# Mutations in a minibinder against Giardia Rpb5b

The target was the RNA polymerase II subunit Rpb5b from Giardia intestinalis. Its site combined hydrophobic patches, acidic side chains and exposed loop backbone.

Target sequence: MDSLALDHIARVHTVVLEMYRDRGYEMGPLEKQMGLSAEEVGRLIDDNVTNLRPLWFIITKGPVATAVVYSILPWVDASAAIGQYVDQEAVQKCLFVYFGGPAISCRSEHRVINDVEVDIHDFSQFLINPTKHRLVPKHTILSNTEKARVLAELRVTEAQIPLIQTSDPIMRWYDAKPGDLIRITRTSGSAGKHLYYRLCY

Starting binder, 85 residues: GLSEEEKERVRKKLIELMEKEDVEGIRKLVESLSDVDSKFDILRIIARIVGENPEKYMEKFLKKPFLERTGQLEVVKQYLRNRFR

Folding the sequences together gives this model.
């Protein structure tokens, strides 16, 4: 019975780490935490599913530091402890993954505590890595510099680029913003690589 | 689950029990409830009380020995089991 809860927690932790890896964050020692078993998670939290603090981490990309926190308590009950944590770690962003109670709404919730933006997600949002589906090609979010170069090389404006919504599961995975140019790379055997572009809106 | 009136009454009782460090009293309170959701609400209320005064309560409450002795650890496991079905 404890194994089922620990399996879900371990899976969510792995998927969240994969997401930040794909977003270009510096993994460092966190790479070793990808694929933790239920037993390993149980040892880290001393079989105390009410205290997931040992699984919390800080991850960085350039100047941006993000705290990732897991909780069986809803935001209203957990926010004081989260506030202390984000202050101590001096982060700019926080991902709050909620495991307890009835699921929050399907869309993410946004809060601010101590000037830190907190994105609140139900754990079920992280049970599956959508990019691992065999029919999903590689997606690359282009920098503003690369975007400008590609548009110039193609001699097109943004209005001529086919669209993709921010609500698309792959766009959510990469945290794509309106205006981002997405390069999609499909590889076929004898035909080689094919590049397609979409504009996130 | 507990109604809002029940939560307020329980909160007042929990503050008294926590001030006295009456672990058995808290265990009996959890046992007096018939459903897992109401038992889990006890943990939520305790967590809120601890969060409001961590210097006073954080060293003991919400720790594994406390959760085991009050029966809360098993309540949480059952609660999450139902969630993860």

All structures and outcomes were computed rather than measured, so every binding effect is a prediction.

Initially, binder helix 3 lay against target I72, P74 and D77, and helix 4 met target D46 and T50. Helix 5 reached the target's N-terminal segment, the F99–G101 loop, D122 and F123. Each step mutated the running best binder and was compared with it.

## Step 1: R69K and Y79H

Binder R69, in helix 4, had no persistent target contact. Y79, in helix 5, rested on target G100 and G101 and hydrogen-bonded to the G101 backbone. With both mutations, predicted recognition of the target improved, and the pair was carried forward.

H79 preserved those contacts and K69 remained unengaged. Binder L80 gained contact with target F99, while binder R83 lost its hydrogen bond to that residue's backbone. The smaller ring may have suited this loop, although neither mutation was tested alone.

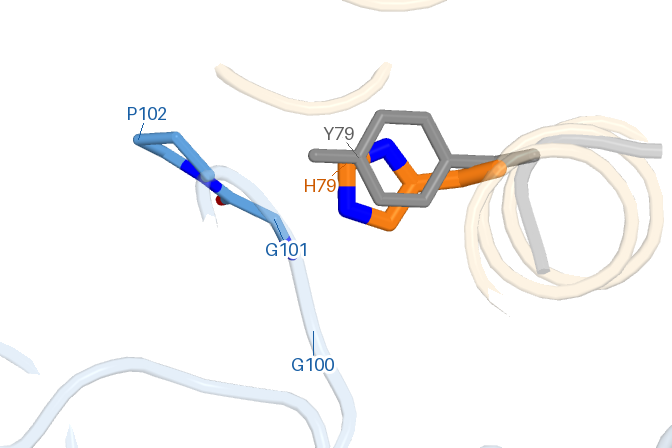
Y79H beside target G100, G101 and P102, with the old side chain gray, the new one orange and target residues blue. Throughout, dashed lines are the polar contacts of just the one model drawn; the description keeps to bonds found in a majority of the models.

## Step 2: R27K and F84L

Binder R27, in helix 2, made no lasting contact, whereas F84, in helix 5, sat among target L4, A5, H8, F99 and F123. With these mutations, the binder's modelled hold tightened, and both were kept.

K27 stayed off the target, and L84 retained the patch except for F99. Binder F40 gained target L73, while contacts with target V76, N48 and G100 lapsed. Leucine plausibly fitted this largely hydrophobic patch more easily, but its effect was not isolated.

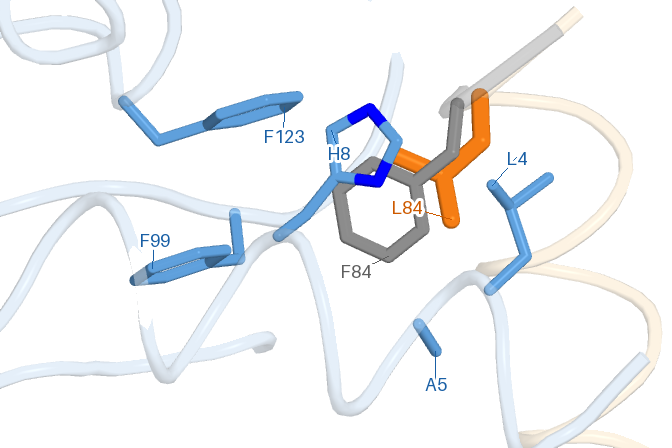
F84L among target L4, A5, H8, F99 and F123.

## Step 3: H79R and L84F

Binder H79 touched target I72 and hydrogen-bonded to the G101 backbone, while L84 contacted target L4, A5, H8 and F123. With both mutations installed, the design was predicted to be a far inferior binder and was discarded.

No reliable binding arrangement emerged. Both side chains grew, possibly crowding helix 5 against the target, although earlier designs had accommodated F84.

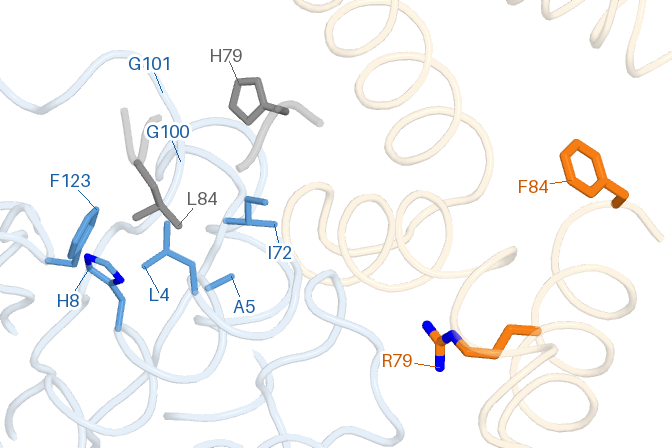
H79R and L84F, overlaid on the earlier pose, near target L4, H8, I72, G101 and F123.

## Step 4: R44W and P54Q

Binder R44, in helix 3, lay against target P74 and formed a salt bridge with D77. Loop residue P54 contacted target Q84. In predicted binding, the pair fell far behind the running best and was dropped.

The variant could not be placed with confidence. Tryptophan cannot replace arginine's charge pairing, and losing proline may also have loosened the loop.

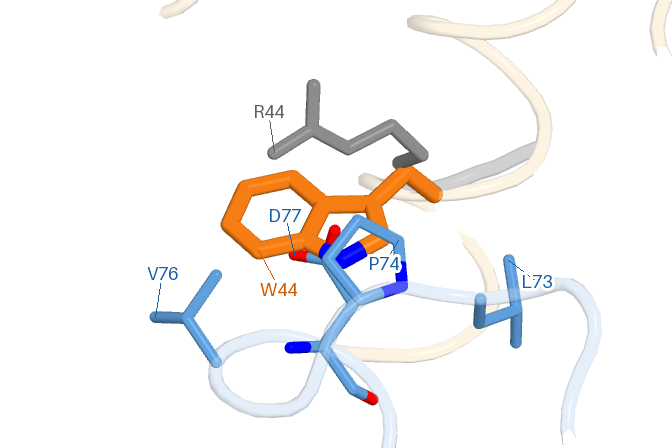
R44W, overlaid on the earlier pose, beside target L73, P74, V76 and D77.

## Step 5: R44E and G51A

Binder R44 paired with target D77, and G51, also in helix 3, grazed target A80 and Q84. Introducing these mutations sharply lowered computed binding, so neither was retained.

The bound arrangement was uncertain. Glutamate would probably repel target D77, and both R44 replacements were consistent with a need for positive charge, though alanine's added methyl could have contributed.

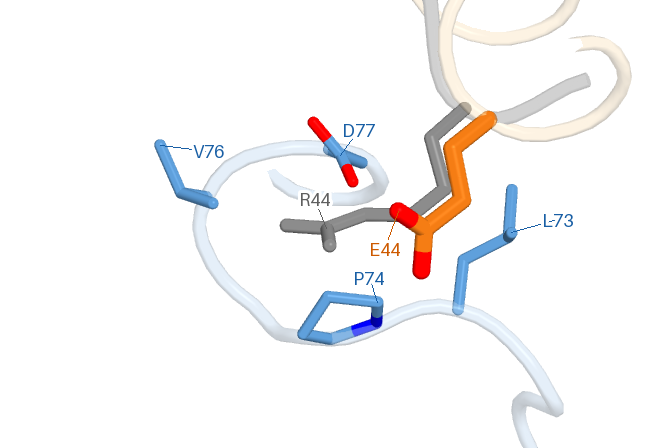
R44E beside target L73, P74, V76 and D77.

## Step 6: A47Y and R83I

Binder A47, in helix 3, lightly brushed target L73 and D77. R83, in helix 5, formed a salt bridge with target D122, hydrogen-bonded to the G100 backbone and touched A103 and F123. The pair was a large predicted loss for binding and was rejected.

No dependable complex was obtained. Tyrosine may have been too bulky, and isoleucine could not supply arginine's polar interactions.

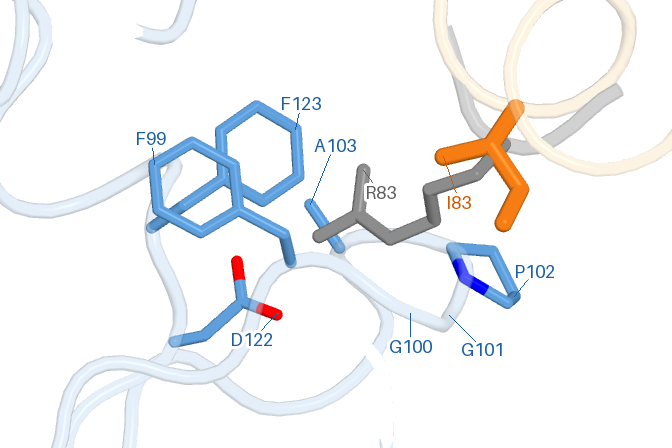
R83I near target F99–A103, D122 and F123.

## Step 7: E59D

Binder E59 occupied a loop and had no stable target contact. Once it was shortened to aspartate, predicted recognition deteriorated greatly, and the running best stood.

D59 was likewise unengaged. Binder K64 gained target N48, but binder H79 lost its packing against target G101, and R83 lost its packing and hydrogen bond with target G100. The contacts did not explain how so small a change acted at that distance.

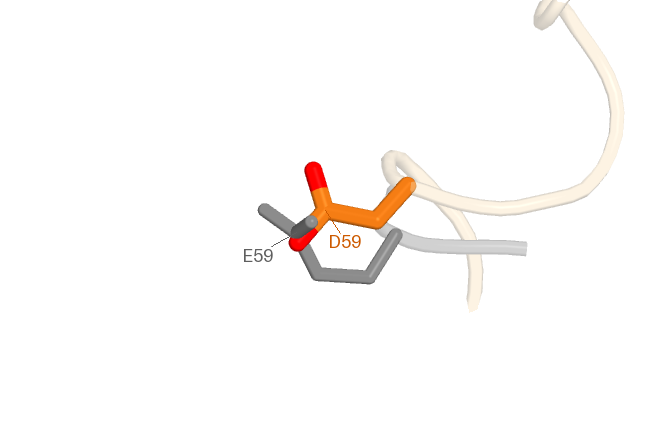
E59D, with no target residue near enough to be drawn.

## Step 8: K63L

Binder loop residue K63 had no consistent partner on the target. With K63L, the modelled hold loosened markedly, so lysine stayed.

The variant had no convincing placement, and the earlier contacts offered no explanation. A loss of positive charge near the target's acidic D46–D47 segment was one possibility.

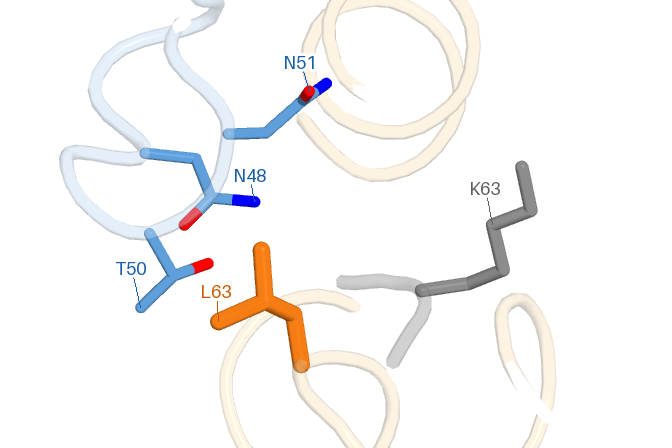
K63L, overlaid on the earlier pose, near target N48, T50 and N51.

## Step 9: K77N

Binder K77, in helix 5, lay against target D2 and formed a salt bridge with it. With K77N installed, the design was computed to be a much poorer binder and was set aside.

Its position on the target was unresolved. This single mutation suggested that short, neutral asparagine could not replace a long, positive side chain beside target D2.

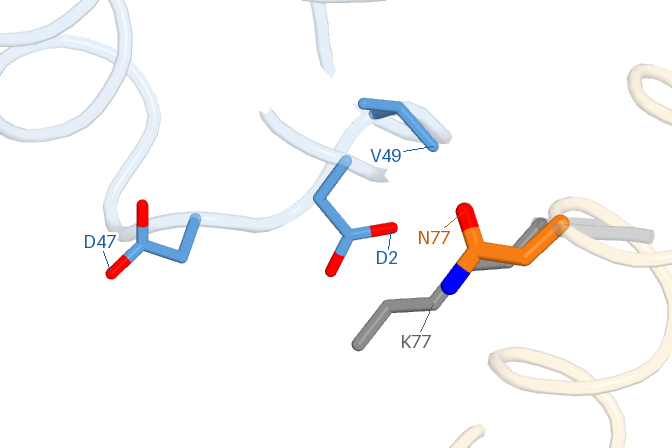
K77N, overlaid on the earlier pose, near target D2, D47 and V49.

## Step 10: M58G

Binder loop residue M58 made only glancing contact with target Q84. In terms of predicted binding, M58G was a large improvement over the running best and was carried forward.

G58 itself had no persistent contact. However, the backbones of binder G51 and L62 gained hydrogen bonds to target Q84 and T50, respectively, and binder L43 reached target L73. Binder K64 gave up its bonds to target D46, and L67 left target T50. Glycine's small size and flexibility probably let the neighbouring backbone settle against the target.

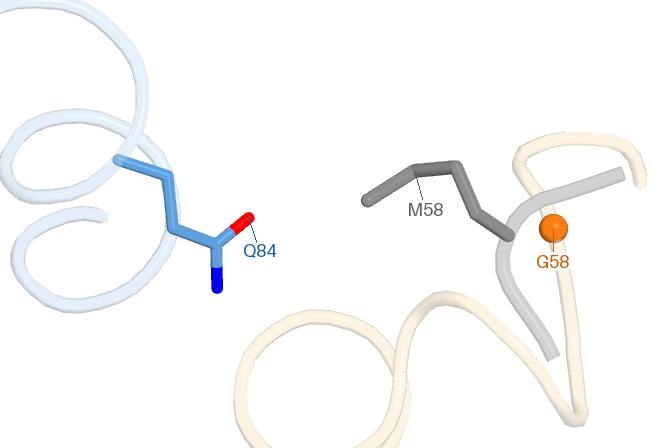
M58G beside target Q84.

## Step 11: K64G and R83L

Binder K64, in helix 4, now touched target D47 and V49 and shared a backbone hydrogen bond with D47. Binder R83 paired with target D122. Introducing both mutations greatly reduced expected binding, and they were discarded.

No trustworthy pose resulted. Leucine could not form the salt bridge, while glycine removed side-chain packing and may have destabilized helix 4.

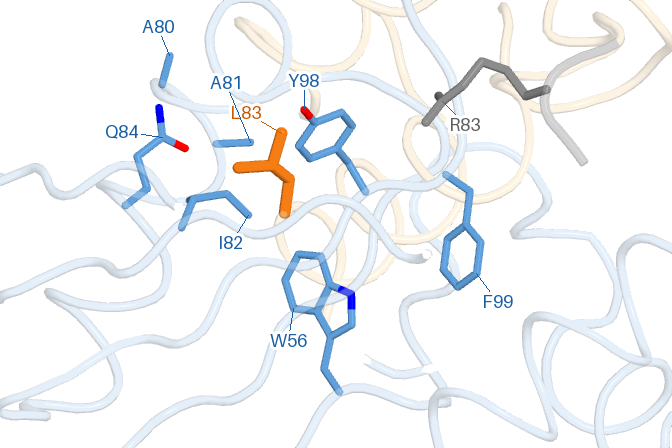
R83L, overlaid on the earlier pose, with target W56, A80, A81, I82, Q84, Y98 and F99.

## Step 12: F40R and L80Y

Binder F40, in helix 3, covered target I72 and L73, and L80, in helix 5, met target I72 and F99. Together the mutations were a heavy loss for modelled binding and were not kept.

R40 made no lasting contact, and Y80 touched target A5, V49 and F99, so both had left I72. Binder A47 gained target L73 and H79 hydrogen-bonded to the target F99 backbone, but the packing of binder L43 and L62 and the G51 hydrogen bond disappeared. Added charge and bulk probably suited this hydrophobic surface poorly.

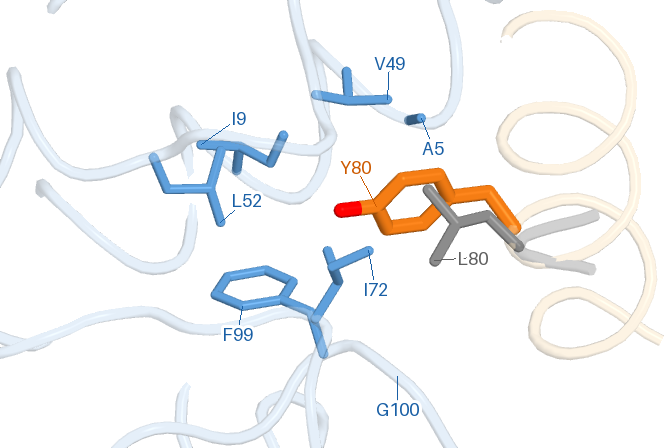
L80Y among target A5, I9, V49, L52, I72, F99 and G100.

## Step 13: R48A

Binder R48, in helix 3, lay over target V76 and D77, forming a salt bridge with the latter. After truncation to alanine, predicted recognition deteriorated severely, and arginine was retained.

The complex could not be modelled reliably. Binder R44 alone was apparently insufficient beside target D77, although the roles of R48's charge and packing were not separated.

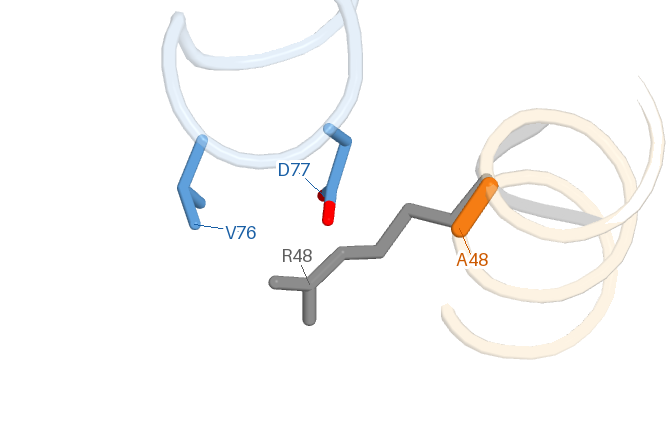
R48A beside target V76 and D77.

## Step 14: K77E and R81L

In binder helix 5, K77 touched target D2, while R81 now supplied the salt bridge to it. With both mutations, the computed hold loosened substantially, and the pair was dropped.

E77 contacted target M1, and L81 touched D2 without charge pairing. Helix 4 regained contacts with target D46, N48 and T50, but binder G51 and L62 lost their hydrogen bonds. Removing positive charge beside target D2 was a likely cause, consistent with K77N.

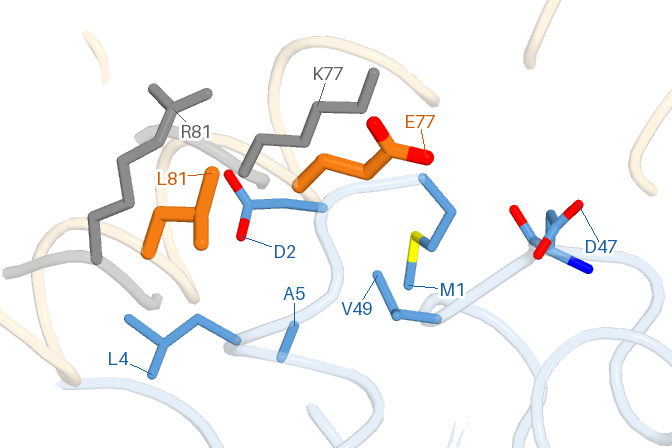
K77E and R81L near target M1, D2, L4, A5, D47 and V49.

## Step 15: R83M and L84F

Binder R83 paired with target D122, and L84 nestled against target L4, A5, H8 and F123. With these mutations installed, the design was a far weaker predicted binder and was rejected.

M83 contacted target F99–G101 and F123, and F84 added F99. The D122 salt bridge vanished, as did the hydrogen bonds from binder G51 and L62. Extra packing apparently failed to compensate for lost polar interactions, though neither mutation could be blamed individually.

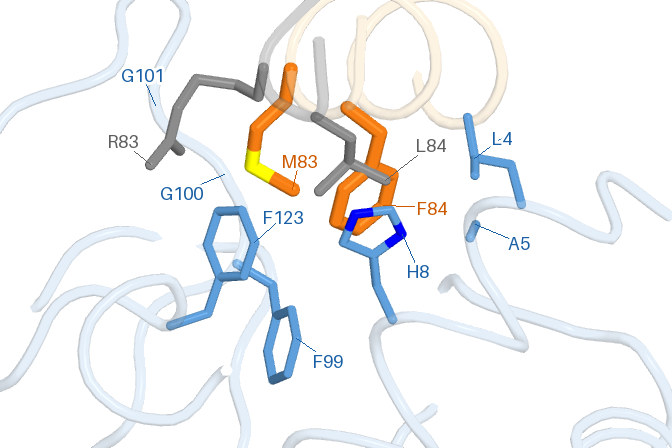
R83M and L84F near target L4, A5, H8, F99–G101 and F123.

## The final design and what the target favored

The best design overall came from step 10: GLSEEEKERVRKKLIELMEKEDVEGIKKLVESLSDVDSKFDILRIIARIVGENPEKYGEKFLKKPFLEKTGQLEVVKQHLRNRLR

It carried R27K, M58G, R69K, Y79H and F84L, had a confidently modelled interface, and was predicted to bind far better than the start.

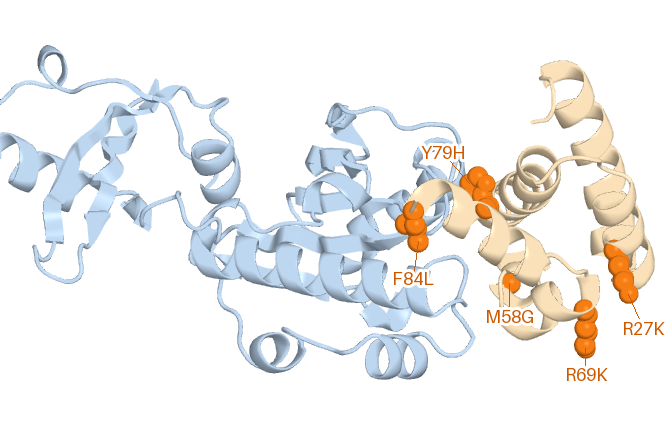
The final complex, with the target pale blue, the binder pale orange and side chains differing from the start as orange spheres.

The predictions favored hydrophobic binder residues on the target's nonpolar patches: F40, L43 and L80 over target I72, L73 and F99, and L84 against target L4, A5, H8 and F123. Around these, they favored long, positive side chains: binder R44 and R48 at target D77, K77 and R81 at D2, R83 at D122, and K63 and K64 at D47. Single mutations supported R48, K63 and K77, whereas the other charged positions were tested only in pairs.

The models also preferred histidine at binder position 79 beside target G100, subject to the same caveat about pairing, and glycine at 58, which accompanied backbone hydrogen bonds to target Q84 and T50. They disfavored removing or reversing the interface's positive charges, shortening binder E59, and combinations that put charge at binder position 40 or larger side chains at 47, 79, 80 or 84.